Designing a minibinder for a goby glutathione S-transferase omega

The target is glutathione S-transferase omega from a goby (Gobiidae). The site is mostly helical, with greasy patches bordered by charged side chains, and the binder is a helical chain of 64 residues.

Target sequence: MVTEKCFAKGSAAPGPVPKGHIRLYSMRFCPFAQRTRLVLIAKGIKHDTVNIHLKEKPDWFLELNPLGLVPTLETEAGEVVYESTITCDYLDEVYPQNKLLPQTPLEKAKQKMMLEHFSKVTPYFYKITMAKTNGRISLDLLLN

Starting binder: MSSEEILKKIQEKAKSYDPDQAQKLAVAFMVAELASFYGISPDFAIRVLAEDFDIPDGLEELFQ

Predicted complex (target, then binder):
Amino acid sequence: MVTEKCFAKGSAAPGPVPKGHIRLYSMRFCPFAQRTRLVLIAKGIKHDTVNIHLKEKPDWFLELNPLGLVPTLETEAGEVVYESTITCDYLDEVYPQNKLLPQTPLEKAKQKMMLEHFSKVTPYFYKITMAKTNGRISLDLLLN
Amino acid sequence: MSSEEILKKIQEKAKSYDPDQAQKLAVAFMVAELASFYGISPDFAIRVLAEDFDIPDGLEELFQ
């Protein structure tokens, strides 16, 4: 179910993670958080999503993850996992059905190397798109 | 497809969209490209993102 609400400073915490679920703390337009959400859905993992107002983060979220970053996973037991690629790997390991990563160590390493290289390019794509939406496209923006 | 070619396609698609749509396109593209490294099709990634927000037309052209 898609929610449009986001939790901001002063909001009440959303309550415990539902039984049998894992929770994703997210922001709808964050590409890194959507990476984790994609893995959850692709693997058929029961989850709920709590969207965080990244400019006005709730104090309870900062207590959960002191870095205040999304994506953040919270397990039913209250354990916390963050960093987008770490959350994806965690999900693929803990939920072994529908494996997404290759099983041999070499193939897995090569796929992670490619993901690392792509992660260095992704911010440039986002930056260019935002520069255009502000009425500018600039090669200088790419180089800075 | 090279990074430069993808970048040019994104820039050209962004010209036809208002600022909100351009942001959604960029997010959708970055997630769909990432999905391919996890063996997930870009089409599936687009459908997943569409549950959260409307995906502007033309994203499929960036993967061809």

All structures here are modelled, and every verdict on binding is a prediction from those models. Each mutant is built on and compared with the template, the best design so far. Replacements are always in the binder, and the residues they touch are the target's.

Mutant 1. What follows from glutamate in place of Gln11, which grazes target Ile128, and glutamine in place of Glu33, which rests on target Phe118? Result: The mutant outperforms the start in silico and becomes the template. The binder shifts, Glu11 has no steady partner, and Gln33 keeps Phe118. A neutral amide may suit that ring better than a charge, though neither replacement is tested alone.

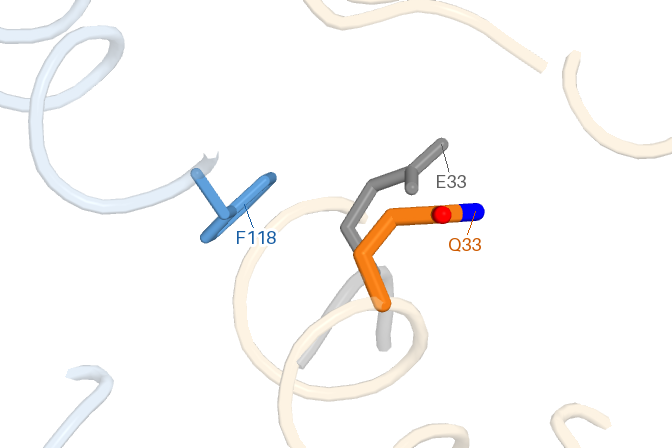
Glutamine in place of Glu33 beside target Phe118, with the old side chain gray, the new one orange and target residues blue. Throughout, dashed lines are the polar contacts of just the one model drawn; a bond that most other predictions lack is treated as absent in the text.

Mutant 2. Ala14 skims target Ile128, and Phe44 lies against target Ala42. How do leucine in place of Ala14 and methionine in place of Phe44 fare? Result: Predicted affinity decreases sharply, and no reliable binding arrangement emerges. Leucine may crowd the interface, or the lost ring may have braced the binder.

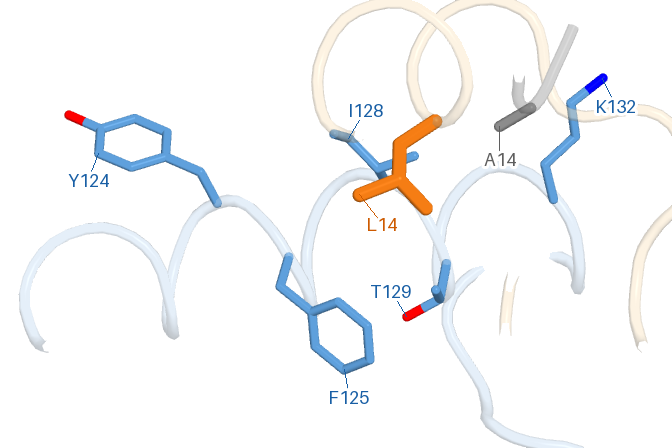
Leucine in place of Ala14, overlaid on the template's pose near target Ile128 and Lys132.

Mutant 3. What about threonine in place of Met30, which touches target Pro31 and Phe125, and aspartate in place of Leu49, which touches target Gln34? Result: This is a far poorer predicted binder, with no dependable placement. Both new side chains are smaller and more polar, so lost hydrophobic packing is a plausible cause.

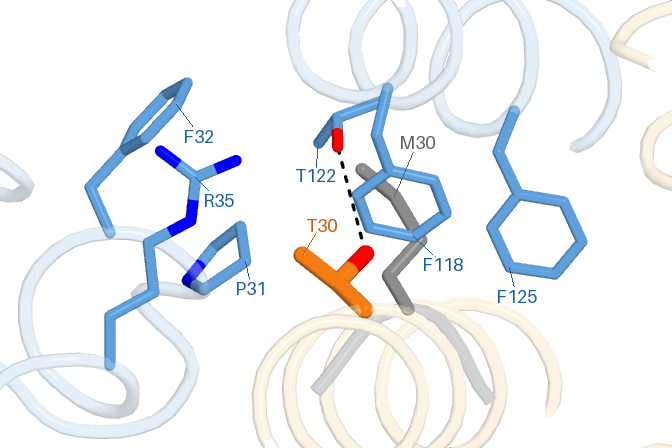
Threonine in place of Met30, with target Pro31, Phe118 and Phe125.

Mutant 4. Tyr38 reaches target Arg35, Cys88, Leu100 and Leu101. What does methionine in place of Tyr38 do? Result: The modelled interaction gets much stronger, making this the template. Met38 settles against Arg35 and Val39, while the binder's first helix gains contacts with target Phe118, Val121 and Tyr124. A flexible side chain with no hydroxyl to bury may let the whole binder seat better.

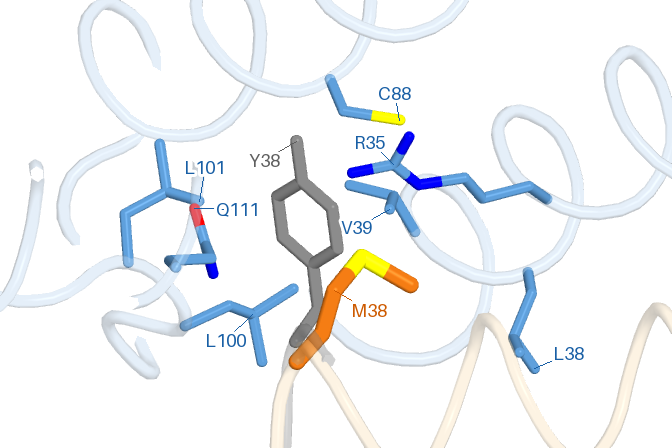
Methionine in place of Tyr38, among target Arg35, Val39, Cys88 and Leu101.

Mutant 5. Leu34 sits against target Phe32, Arg35 and Phe118. How does methionine in place of Leu34 compare? Result: It is predicted to be tolerated, with no real gain, so the template stays. Met34 adds Pro31 and Leu115, but contacts lost elsewhere may offset them.

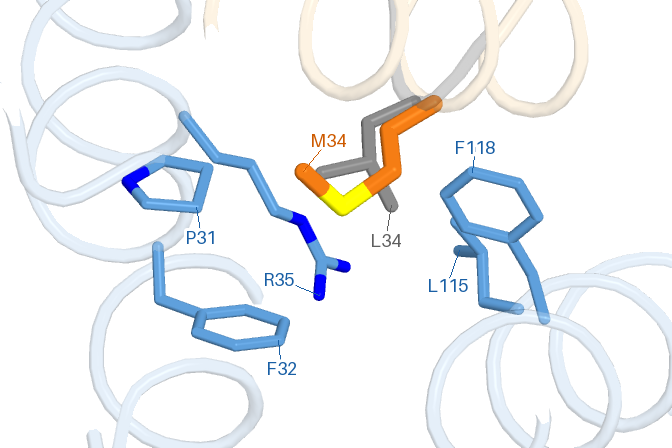
Methionine in place of Leu34, with target Phe32, Arg35 and Phe118.

Mutant 6. What happens with tyrosine in place of that same Leu34, plus histidine in place of Phe44, which touches target Leu38 and Ala42? Result: The pair is predicted to be severely damaging, leaving the binder's position uncertain. Tyrosine may be too bulky, or histidine too polar.

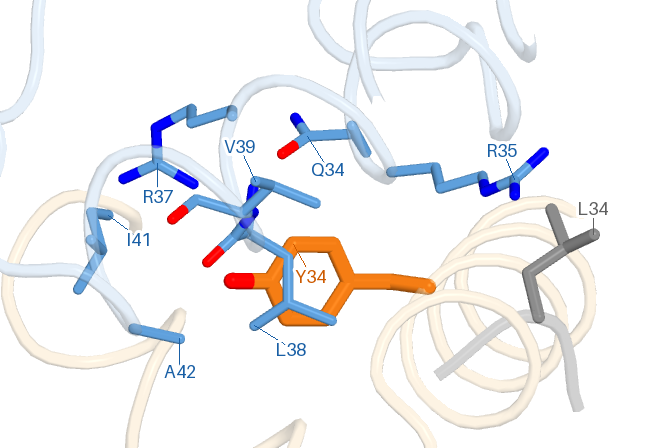
Tyrosine in place of Leu34, overlaid on the template's pose near target Arg35 and Leu38.

Mutant 7. Leu49 and Asp52 both meet target Gln34, and Asp52 also hydrogen-bonds through the backbone with target Arg28 and forms a salt bridge with target Arg37. What comes of phenylalanine in place of Leu49 and glutamate in place of Asp52? Result: The mutant underperforms badly in silico and cannot be placed convincingly. Both side chains grow, perhaps overfilling this corner.

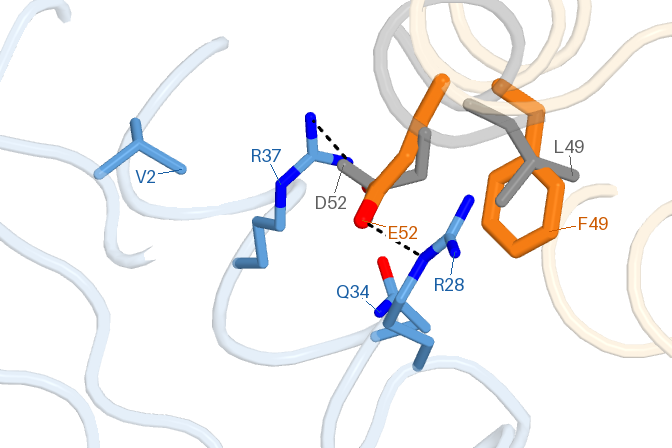
Phenylalanine in place of Leu49 and glutamate in place of Asp52, with target Arg28, Gln34 and Arg37.

Mutant 8. Gln23 and Phe53 both lean on target Phe29. What if leucine goes in place of each? Result: The modelled interaction gets much weaker. Leu23 adds Ile137 and Leu142, and Leu53 adds Arg28, but the first helix loses contacts. Giving up aromatic packing against Phe29 may be costly.

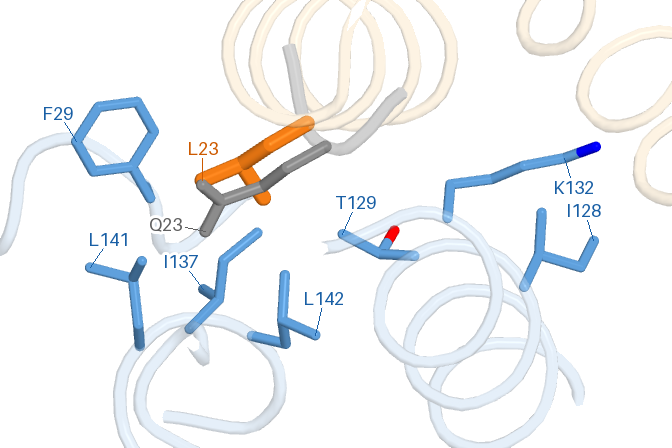
Leucine in place of Gln23, near target Phe29, Ile137 and Leu142.

Mutant 9. And if leucine in place of Gln23 comes with phenylalanine in place of Met38, the neighbor of target Arg35 and Val39? Result: Predicted affinity holds about level, and the template stands. Leu23 again finds hydrophobic partners, and Phe38 touches Arg35, Cys88 and Leu101. A ring can apparently fit here, and Leu53 becomes the likelier cause of the previous loss.

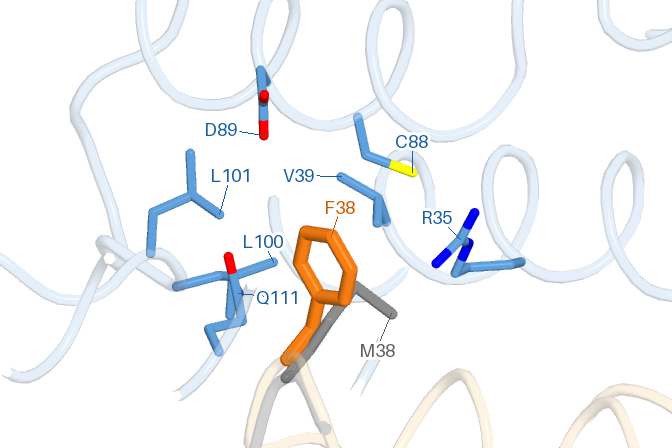
Phenylalanine in place of Met38, with target Arg35, Cys88 and Leu101.

Mutant 10. Val27 touches target Phe29 and Phe125. What is the effect of isoleucine in place of Val27, with tyrosine back in place of Met38? Result: Predicted affinity decreases steeply. The binder moves, Ile27 has no lasting contact, and Tyr38 returns to Cys88, Leu100 and Leu101. Since phenylalanine seems acceptable, tyrosine's hydroxyl is a suspect, though Ile27 may contribute.

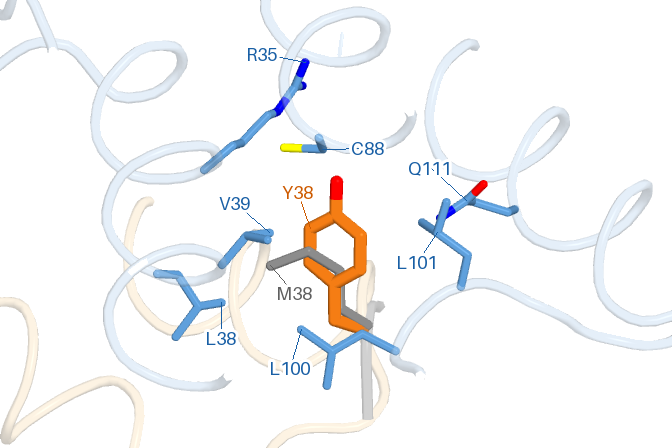
Tyrosine in place of Met38, with target Val39, Cys88, Leu100 and Leu101.

Mutant 11. What changes with methionine in place of Glu4, which touches target Tyr124, and glycine in place of Ala26, which touches target Phe125 and Ile128? Result: The mutant roughly ties the template in silico and is not kept. Met4 meets Val121, and Gly26 only brushes Phe125. The old contacts may matter little, or the effects may cancel.

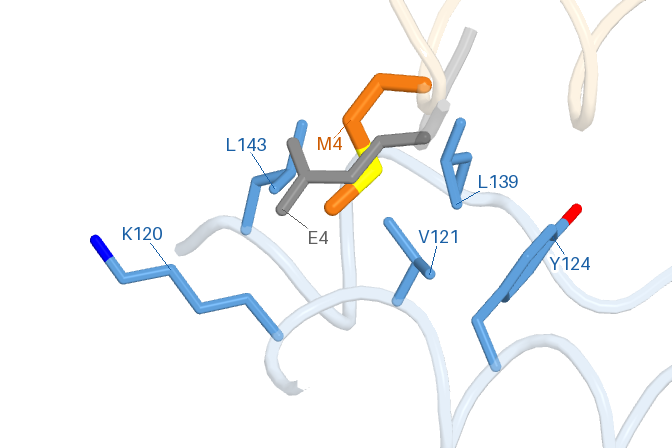
Methionine in place of Glu4, near target Val121 and Tyr124.

Mutant 12. Lys24 lies on target Phe29, and Val31 on target Pro31 and Gln34. How do isoleucine in place of Lys24 and leucine in place of Val31 perform? Result: They make a much poorer predicted binder. Ile24 hardly reaches Phe29, and Leu31 trades Pro31 for Arg35 and Leu38. Its extra length may unseat the binder, whose first helix loses contacts.

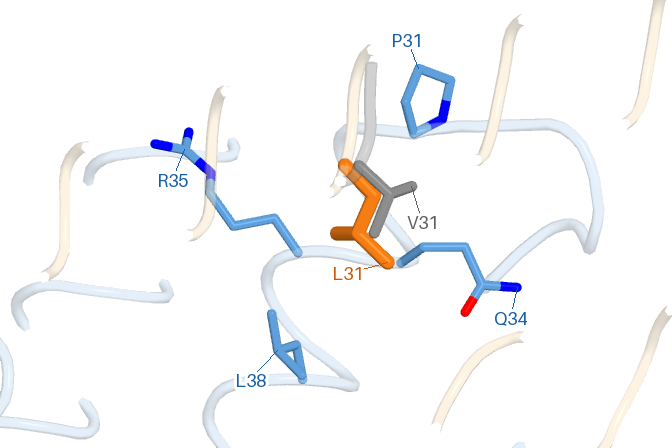
Leucine in place of Val31, with target Pro31, Gln34, Arg35 and Leu38.

Mutant 13. Phe37 covers target Met114, Leu115 and Phe118, while Val48 covers target Leu38 and Ile41. What does asparagine in place of each do? Result: The pair is predicted to be highly damaging, and no trustworthy complex emerges. Small polar amides are probably poor partners for these greasy patches.

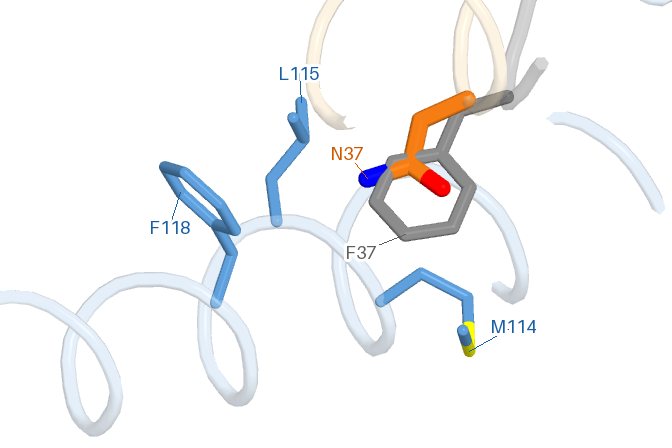
Asparagine in place of Phe37, with target Met114, Leu115 and Phe118.

Mutant 14. Consider threonine in place of both Val27, on target Phe29 and Phe125, and Leu34, on target Phe32, Arg35 and Phe118. Which way does the prediction go? Result: The modelled interaction gets weaker. The binder shifts, with Thr27 hydrogen-bonding to the Phe29 backbone and Thr34 to Arg35. Those bonds apparently cannot repay the lost packing on aromatic rings.

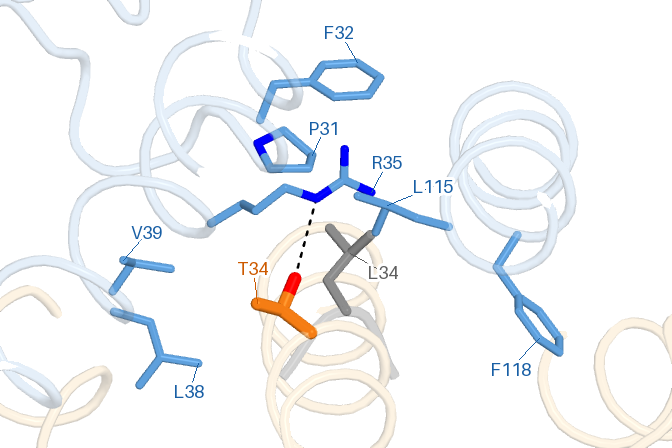
Threonine in place of Leu34, with target Phe32, Arg35, Leu38 and Phe118.

Mutant 15. Ile10 touches target Ile128, and Asp52 engages target Arg28, Gln34 and Arg37. What do phenylalanine in place of Ile10 and serine in place of Asp52 bring? Result: Predicted affinity increases, and both replacements enter the template. Phe10 spans Phe125, Ile128 and Thr129. Ser52 keeps the hydrogen bonds to Arg28 and Gln34 but gives up the salt bridge. The broader ring may drive the gain, though serine's share is unknown.

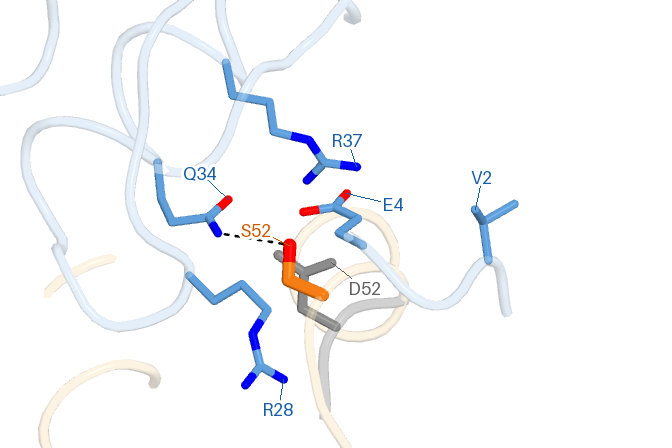
Serine in place of Asp52, with target Arg28, Gln34 and Arg37.

Mutant 16. Glu4 now hydrogen-bonds to target His117 and touches target Leu143, while Asp18 grazes target Lys132. What of methionine in place of Glu4 and glutamate in place of Asp18? Result: The modelled interaction is essentially unchanged, as is the template. Met4 skims Val121, and Glu18 remains marginal. The His117 bond seems dispensable.

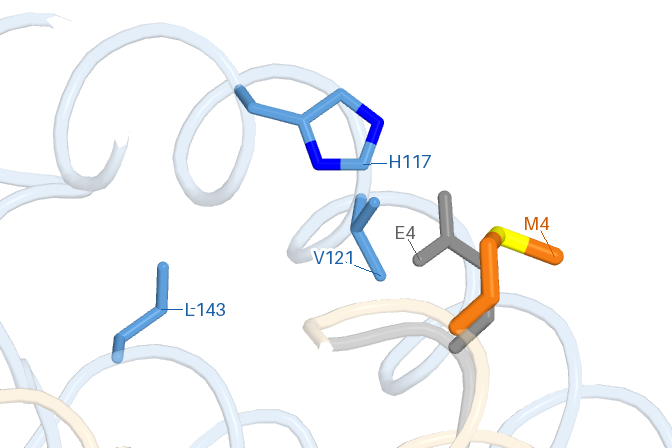
Methionine in place of Glu4, with target His117, Val121 and Leu143.

Mutant 17. Tyr17 makes a backbone hydrogen bond with target Lys132, and Val27 touches target Phe29. How do leucine in place of Tyr17 and isoleucine in place of Val27 compare? Result: The mutant underperforms in silico. Both contacts survive, and the first helix lets go of target His117 and Phe118, but the contacts offer no clear cause.

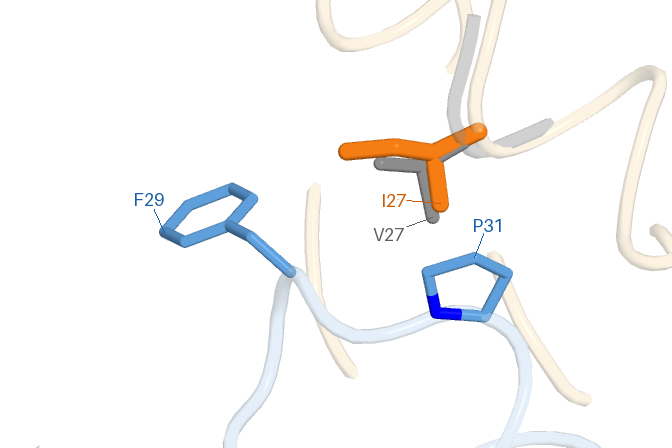
Isoleucine in place of Val27, with target Phe29 and Pro31.

The best design is mutant 15, a far better predicted binder than the start, with a confidently modelled interface. It carries the replacements Phe10, Glu11, Gln33, Met38 and Ser52.

Final binder: MSSEEILKKFEEKAKSYDPDQAQKLAVAFMVAQLASFMGISPDFAIRVLAESFDIPDGLEELFQ

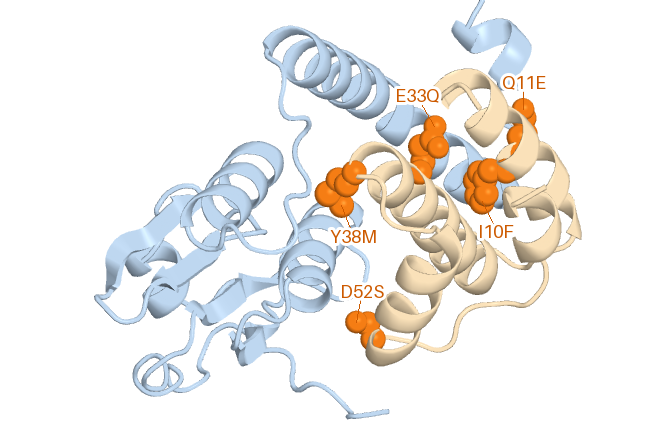
The final complex, target pale blue and binder pale orange, with side chains that differ from the start as orange spheres.

The predictions favor a hydrophobic face on the binder's second helix: Met30 against target Pro31 and Phe125, leucine or methionine at 34 against target Phe32 and Phe118, and Phe37 over target Met114 and Leu115. The clearest preference is methionine over tyrosine at binder position 38, beside target Arg35 and Val39. On the flanks, they favor binder Phe10 on target Phe125 and Ile128, binder Phe44 and Val48 on the patch from target Leu38 to Ala42, and binder Phe53 on target Phe29. Serine at binder position 52 suffices for hydrogen bonding near target Gln34, and position 4 is permissive.

Mostly on the evidence of paired replacements, the predictions disfavor polar side chains at binder positions 27, 30, 34, 37, 44, 48 and 49, and added bulk at 14, 27, 31, 49 and 52.